Stepwise changes to an antibody Fv against an Hsp20 protein

The target is an Hsp20/alpha crystallin family protein from Bacillaceae: MDMEKVKMWLELTNKYQKDDFWRGLFNHGIPERMVHADDFPLYDIYKNDSAICLILEVPGLSRSDLSVALRQGDTLVVKGISRTLFPADMEVKRERFYGEFERLIPLPEPTETRFIQSTFQDGILQVTYPRQTAGTADRQEDNRIL

The starting Fv, with VH and VL each numbered sequentially, is: VH: QVQLQQSGADLVRPGASVKLSCTASGFSIKDVSIHWVKQRPEQGLEWIGRIDMEKDEIKYAPKFQDKATLTADTSSNTAYLQLSSLTSEDTAVYYCGRKPMFESWGQGTTLTVSS VL: DIVMTQSQKLMSTSVGDRVSITCKASQIIFNFLAWYQQKPGQSPKPLIYLAKERLTGVPDRFTGSGSGTDFTLTINNVQSDDLADYFCLQDFNSSLTFGAGTKLELK

Folding the sequences together gives this model.
């Protein structure tokens, strides 16, 4: 028995809720290289020397279906609900996520709400903010009242 | 006060090398990237390259890879642009700027290459 | 390289007018675009970053718009102090490129 594979399987069990994870494995009847979590929305983060840009896939949603907030300057919180147009009794196979969602996205660098630009088009939510330098961060004594 | 102070105007002969300086005050060059830009009246603005001390990266525009060398000295808080094998095409005003590049530029250094 | 095209090299205007200066990128750059102002004998002055964010001290009459490939700098109520050259800059990839500039002058 490969102990590294055993360790990896134990880590996967700890990462996911037991019932959902094991039901997926047993329903297919074969082990797969990696059991995919249905984390919604999927996102990428890009960074250059000026700005950070997040690309979130939210297919079938409108801007009014989404709530985007910044928590403590370092976490983007994306909430909403994804709904199917079809009655449940018509379902044959489902790979898309439906239901309420809340995705907590750690930002690679902190920011403030006033610096965040967002655009929404074609099922893509783009969130962009400028980077701050460490030198500019040392000015807190000029801005603090407390 | 955030400021980039560039070295004064320089007159040099063709074939020589020159080293232009850009000294930062109000911030540390270790924490930012310093960009260099060349400006000639009919050529507009051309990006030369950047030096990023935090990421330990130097990048050049392709046109300048064999012409320019970017260095920095964190102890003097100064970035340098060295230009080699000077020709009349190197006669220009050279600017430095910091990341975010759009907040401030140095005042510019006029380089004249003449025999 | 990403080519930034400013199709108008020269625009004539009058004080109080509204002018729009355009910039087109040769590929999608999302909102990684900045606008600069330059007067003769001076270094470039940043106006707008991330396509539409004004820097501190830039008057409200300067407005940036656009995303993707097509960008516009709009100057409302032009003042004589606004007569200058205007450049766009893409800051999307590691090889920064400038537009050739648009000169704004009095009629």
């Amino acid at each position: 028995m490969d102990m590294e594979k055993v360790k990896m399987w134990l880590e996967l069990t700890n990462k996911y809720q037991k019932d959902d994870f094991w039901r997926g494995l047993f329903n297919h009847g074969i082990p797969e290289r990696m059991v995919h979590a249905d984390d919604f929305p999927l996102y990428d983060i890009y960074k250059n020397d000026s700005a950070i840009c997040l690309i979130l896939e939210v297919p079938g949603l409108s801007r009014s279906d989404l709530s985007v907030a910044l928590r403590q300057g370092d976490t983007l919180v994306v909430k909403g609900i994804s709904r199917t147009l079809f009655p449940a009794d018509m379902e044959v196979k489902r790979e898309r996520f439906y239901g309420e969602f809340e995705r907590l996205i750690p930002l690679p660098e902190p920011t403030e709400t006033r610096f965040i630009q967002s655009t929404f088009q074609d099922g893509i939510l783009q969130v962009t903010y400028p980077r701050q330098t460490a030198g500019t961060a040392d000015r807190q004594e000029d801005n603090r009242i407390l | 006060q955030v400021q980039l102070q560039q070295s004064g105007a320089d007159l040099v002969r063709p074939g020589a090398s020159v080293k232009l300086s850009c000294t930062a005050s109000g911030f540390s060059i270790k924490d930012v990237s310093i960009h260099w830009v060349k400006q000639r009246p009919e050529q507009g603005l051309e990006w030369i390259g950047r030096i990023d001390m935090e990421k330990d990266e130097i990048k050049y525009a392709p046109k300048f890879q064999d012409k320019a060398t970017l260095t920095a000295d964190t102890s003097s808080n100064t970035a340098y642009l060295q230009l080699s094998s000077l020709t009349s095409e190197d006669t220009a005003v050279y600017y430095c700027g910091r990341k975010p590049m759009f907040e401030s530029w140095g005042q510019g250094t006029t380089l004249t290459v003449s025999s | 390289d990403i080519v930034m095209t400013q199709s108008q090299k020269l625009m004539s205007t009058s004080v109080g007018d509204r002018v729009s200066i355009t910039c087109k990128a040769s590929q999608i750059i999302f909102n990684f675009l900045a606008w600069y102002q330059q007067k003769p004998g001076q270094s470039p002055k940043p106006l707008i970053y991330l396509a539409k964010e004004r820097l501190t001290g830039v008057p409200d009459r300067f407005t940036g718009s656009g995303s993707g490939t097509d960008f516009t700098l709009t100057i409302n109520n032009v003042q004589s102090d606004d007569l200058a050259d205007y450049f766009c800059l893409q800051d999307f990839n590691s090889s920064l490129t400038f537009g050739a500039g648009t000169k704004l002058e009095l009629k």

Every structure and every shift in binding described here is a prediction, not a measurement.

1. The first step is VH R50H + VL D91F. VH R50 forms a salt bridge with target D49, while VL D91 hydrogen-bonds to target S50 and has a backbone hydrogen bond with N48. With these changes, the modelled complex seems far more loosely bound, and the starting design remains the baseline. The variant cannot be placed reliably, but replacing two polar partners of this target loop is plausibly costly.

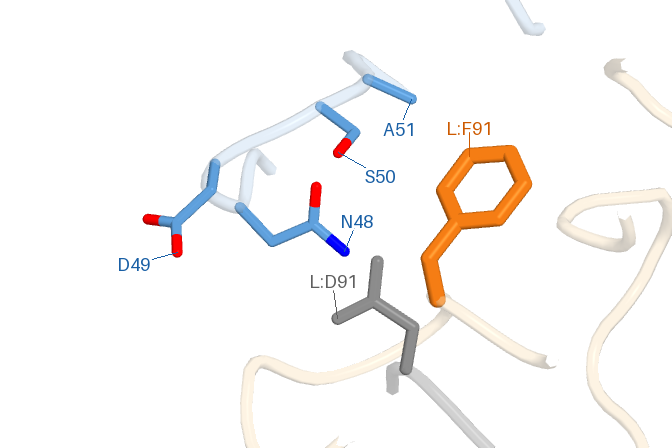
VL D91F beside target N48, D49, S50 and A51, with the old side chain gray, the new one orange and target residues blue. Each close-up shows one of several predicted models, with close polar atoms joined by dashes; only those that persist from model to model count as bonds in the text.

2. The binder is altered by VH R98N + VL F32E. VH R98 grazes target T133, and VL F32 rests against target N48, A51 and C53. The predicted grip is greatly loosened, so neither change stays. No dependable pose emerges, though a carboxylate may be poorly suited to the partly nonpolar patch that the ring covers.

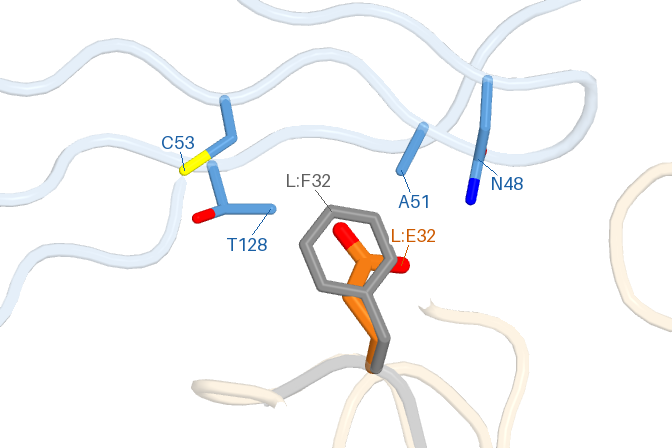
VL F32E, overlaid on the baseline pose, with target N48, A51, C53 and T128.

3. Next is VL E53K + VL D91L. VL E53 lies against target Q117 and hydrogen-bonds to it, while VL D91 holds target N48 and S50. Here the pair lowers predicted binding and is dropped. The new geometry is uncertain, but leucine has no side-chain group to hydrogen-bond with target S50, which may contribute.

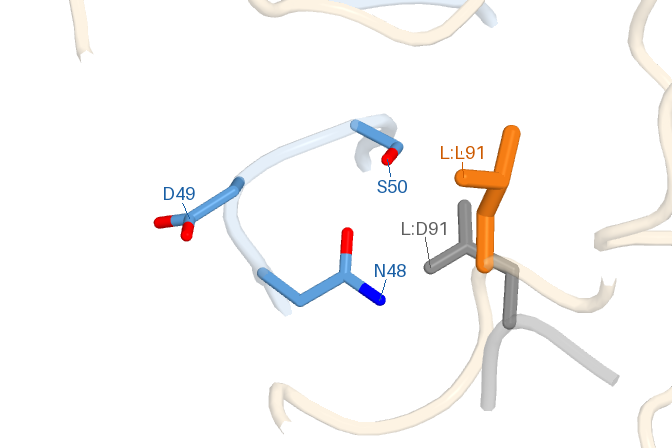
VL D91L with target N48, D49 and S50.

4. In VL F30Y + VL N31R, the original phenylalanine leans on target Q126, and the asparagine hydrogen-bonds to target Q117 and Q126 while touching T128. This variant's computed binding is much weaker than that of the baseline, which stands. Its contacts are unresolved. A long, charged arginine probably struggles to bridge two glutamines as the compact amide does.

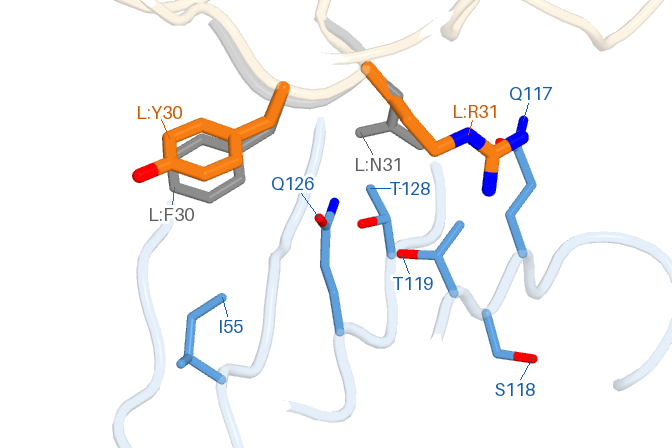
VL F30Y + VL N31R, overlaid on the baseline pose, near target Q117, Q126 and T128.

5. VH P100Q + VL Y49D replaces a proline that brushes target T133 and a framework tyrosine that sits against target P130. For this variant, we'd expect binding to be far weaker than the baseline's, and it is set aside. There is no trustworthy pose to inspect, but aromatic rings pack well against proline, and aspartate would offer little of that surface.

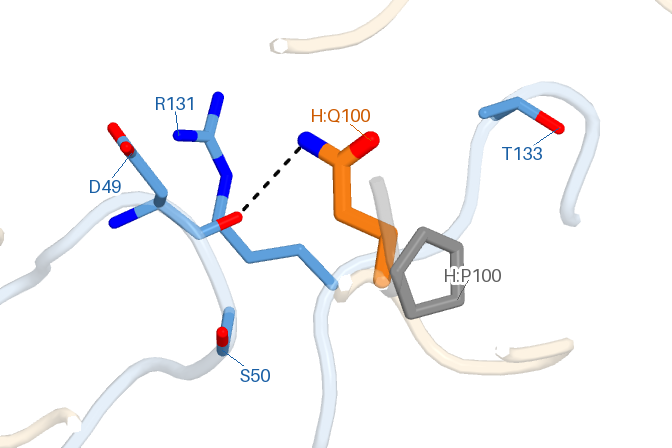
VH P100Q with target D49, S50, R131 and T133.

6. VL F30A + VL F92L removes two rings, the first lying on target Q126 and the second just reaching target N48. With both gone, the modelled complex seems more loosely bound, and the baseline is kept. Lost packing against target Q126 is a reasonable guess, although the binder's placement is too uncertain to confirm it.

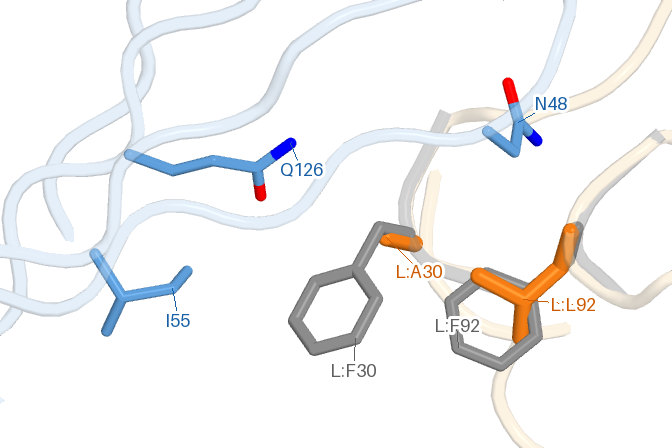
VL F30A + VL F92L, overlaid on the baseline pose, with target N48, I55 and Q126.

7. The Fv now receives VH K99D + VL F32Q. VH K99 lies along target D49 and S50 and hydrogen-bonds to the D49 backbone, while VL F32 covers target N48, A51 and C53. The predicted grip is sharply loosened, and both changes are discarded. The model settles on no clear arrangement, but an aspartate beside target D49 would likely be repelled.

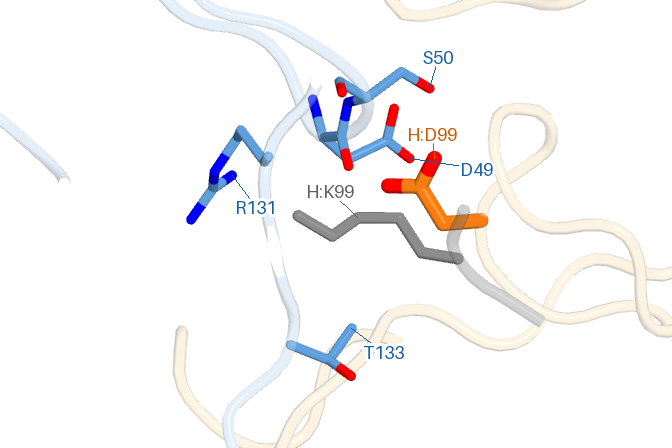
VH K99D, overlaid on the baseline pose, with target D49, S50, R131 and T133.

8. VL F32L + VL E53S changes the ring over target N48, A51 and C53 and the glutamate bonded to target Q117. Here the pair raises predicted binding greatly and becomes the baseline. VL L32 only skims target A51 and T128, and VL S53 keeps the hydrogen bond to target Q117 without the packing. These sparser contacts do not explain the gain. Perhaps smaller side chains let VL seat more comfortably, but neither change can be credited alone.

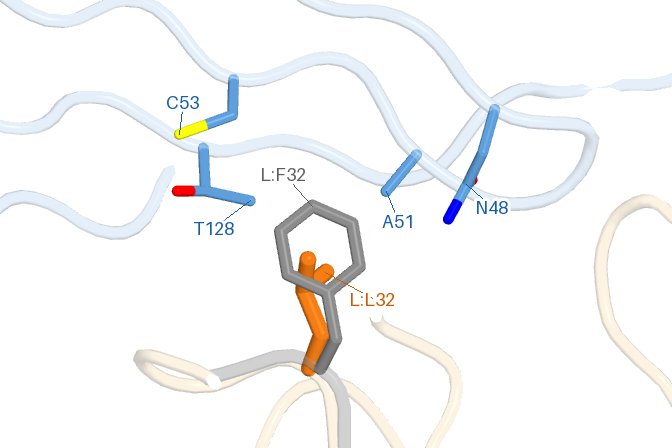
VL F32L with target N48, A51, C53 and T128.

9. VH R98T + VH P100I alters CDR-H3, where the arginine grazes target T133 and the proline now rests on target R131 and T133. The variant's computed binding is on par with that of the baseline, so it is not adopted. VH T98 makes no lasting contact, while VH I100 spans target R131, Q132 and T133. VH D52 also comes close to target D49, and repulsion between these acids may offset the extra packing.

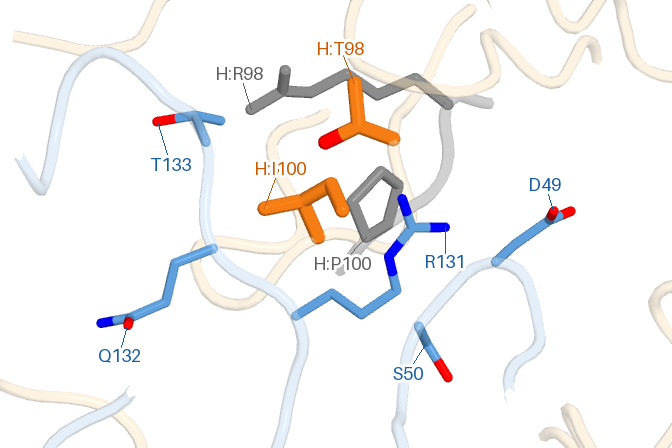
VH R98T + VH P100I with target D49, S50, R131, Q132 and T133.

10. The next step is VH R50Y + VL D91T. In this baseline VH R50 only just reaches target D49, and VL D91 bonds to target N48 and S50 while sitting near the like-charged D49. We'd expect the variant to bind more weakly than the baseline, which is retained. VH Y50 has no stable contact, and VL T91 keeps only the backbone hydrogen bond with target N48. The lost contacts, including the bond to target S50, may outweigh any relief from repulsion.

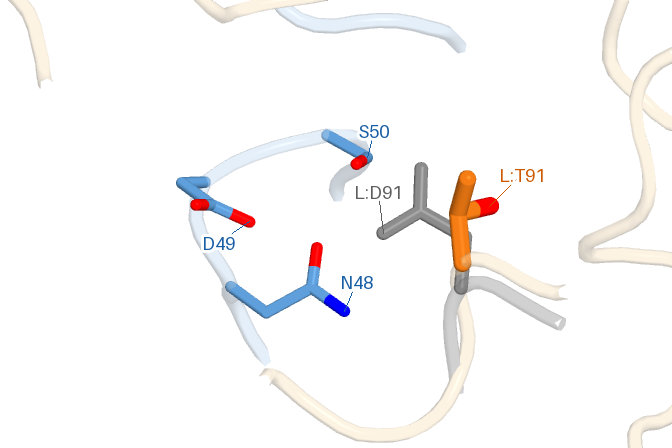
VL D91T with target N48, D49 and S50.

11. VL L50F + VL S53H enlarges two CDR-L2 residues. The leucine lies across target T128, Y129 and P130 and has a backbone hydrogen bond with target Q117, to which the serine also bonds. With these changes, the modelled complex seems far more loosely bound, and neither is kept. VL F50 preserves the leucine's contacts and adds target A51, but VL H53 loses the hydrogen bond and merely brushes target R114, F115 and Q117. VH M101 also leaves target P130, suggesting that the added bulk disturbs neighbouring packing.

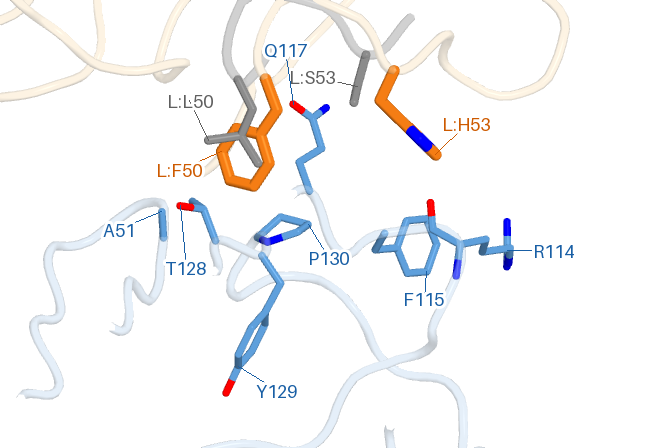
VL L50F + VL S53H with target A51, R114, F115, Q117, T128, Y129 and P130.

12. The binder is altered by VH P100G + VL S94H. The proline sits against target R131 and T133, and the serine scarcely reaches target N48. The predicted grip is tightened, making this the baseline. VL H94 now packs against target N48, while VH G100 lightly touches target D49, S50 and R131. VH R98 gains a hydrogen bond to the target T133 backbone, VH K99 and VH M101 gain packing on target S50 and F115 respectively, and VL D91 no longer sits close to target D49. Glycine may let CDR-H3 settle better, though the histidine could matter as much.

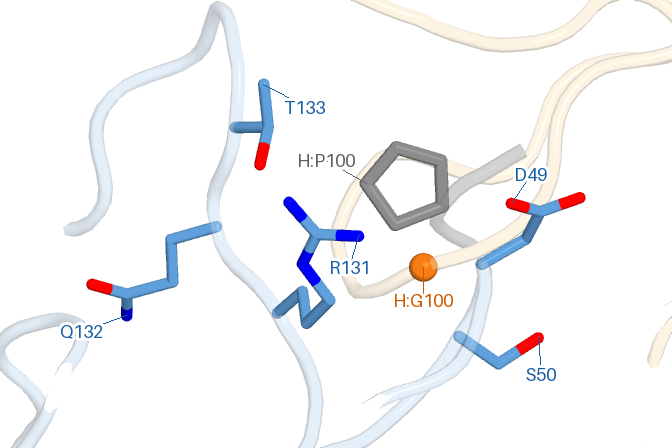
VH P100G with target D49, S50, R131, Q132 and T133.

13. VL K52R + VL L96Y replaces a lysine that grazes target Q117 and a leucine with no consistent target contact. Here the pair lowers predicted binding, and the baseline holds. VL R52 hydrogen-bonds to target Q117, both it and VL L50 pack there, and VL Y96 skims target D49 and S50. However, VH V32 and VH R98 lose their hold on target T133, and VH F102 leaves target G135. The gains on VL apparently come at the expense of VH.

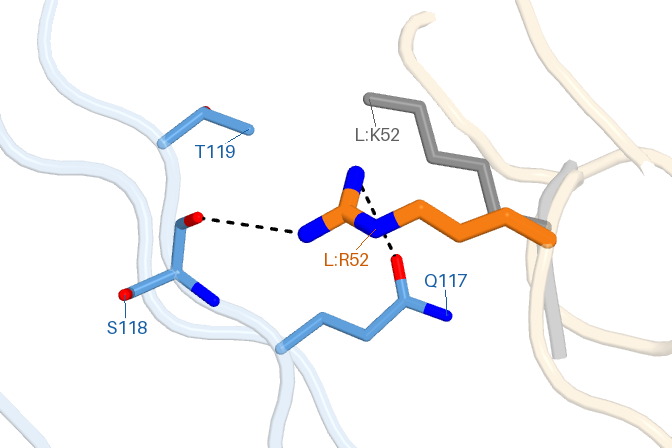
VL K52R with target Q117, S118 and T119.

14. VH K99G + VH E103D removes the lysine lying along target D49 and S50 and shortens a glutamate with no steady partner on the target. We'd expect weaker binding than the baseline's, so the pair is not carried forward. VH G99 only brushes target D49 and Q132, while VH D103 packs against target Q132. VH G100 gains a backbone hydrogen bond with target D49, and VH M101 meets target S50. Against that, the salt bridge from VH R50 to target D49 breaks, VH V32 and VH R98 lose target T133, and VH K55 nears the like-charged target R131. The lysine may help keep VH in register.

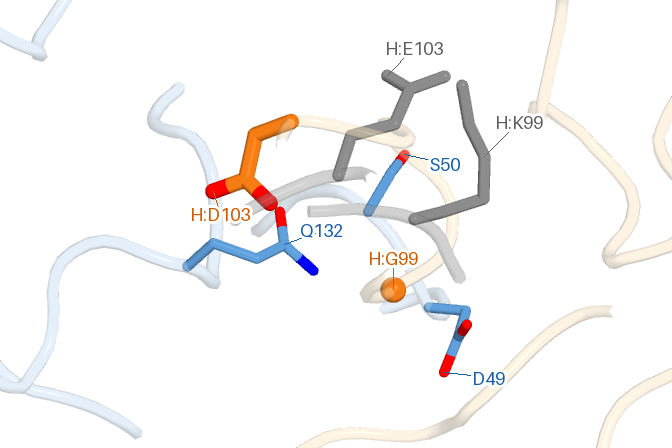
VH K99G + VH E103D with target D49, S50 and Q132.

The best design overall is that of step 12, carrying VH P100G + VL F32L + VL E53S + VL S94H. It is predicted to bind far better than the start, with moderate confidence in the modelled interface.

Its sequence is: VH: QVQLQQSGADLVRPGASVKLSCTASGFSIKDVSIHWVKQRPEQGLEWIGRIDMEKDEIKYAPKFQDKATLTADTSSNTAYLQLSSLTSEDTAVYYCGRKGMFESWGQGTTLTVSS VL: DIVMTQSQKLMSTSVGDRVSITCKASQIIFNLLAWYQQKPGQSPKPLIYLAKSRLTGVPDRFTGSGSGTDFTLTINNVQSDDLADYFCLQDFNHSLTFGAGTKLELK

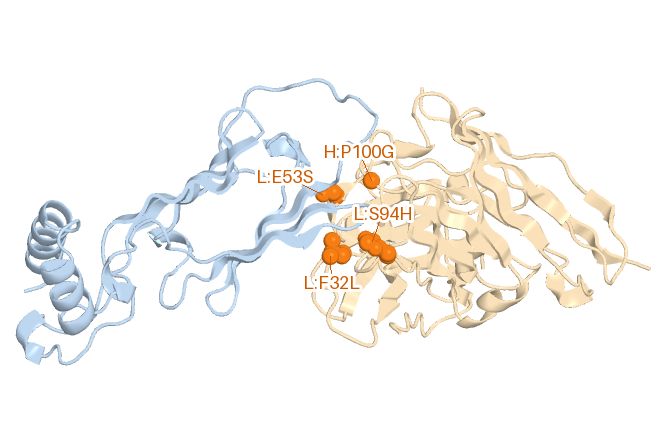
The whole final complex, with the target pale blue, the binder pale orange and the side chains that differ from the start as orange spheres.

The predictions favor a polar setting for the target loop from N48 to S50. Target D49 takes hydrogen bonds from VH S33 and VH H35 and a salt bridge from VH R50, with the long, positive VH K99 alongside. VL D91 supplies a hydrogen bond to target S50, and VL H94 a ring against target N48.

Along the target's strands, they favor compact hydrogen-bonding side chains at VL N31 and VL S53 for target Q117, and aromatic rings at VL F30 and VL Y49 for target Q126 and P130. Modest aliphatic side chains suit VL L32 and VL L50. In CDR-H3, the favored loop has a flexible VH G100, a hydrophobic VH M101 over target F115 and P130, and VH F102 against target Q132 and G135, while VH R98 and, from CDR-H1, VH V32 hold target T133.

Because every change comes paired, single-position preferences remain inferences. On that footing, the predictions argue against stripping the target D49 loop of its polar partners, placing an acid at VH 99 or VL 49, making VL 32 polar, crowding target Q117 with larger side chains, and adding VL contacts that cost VH its hold on target T133.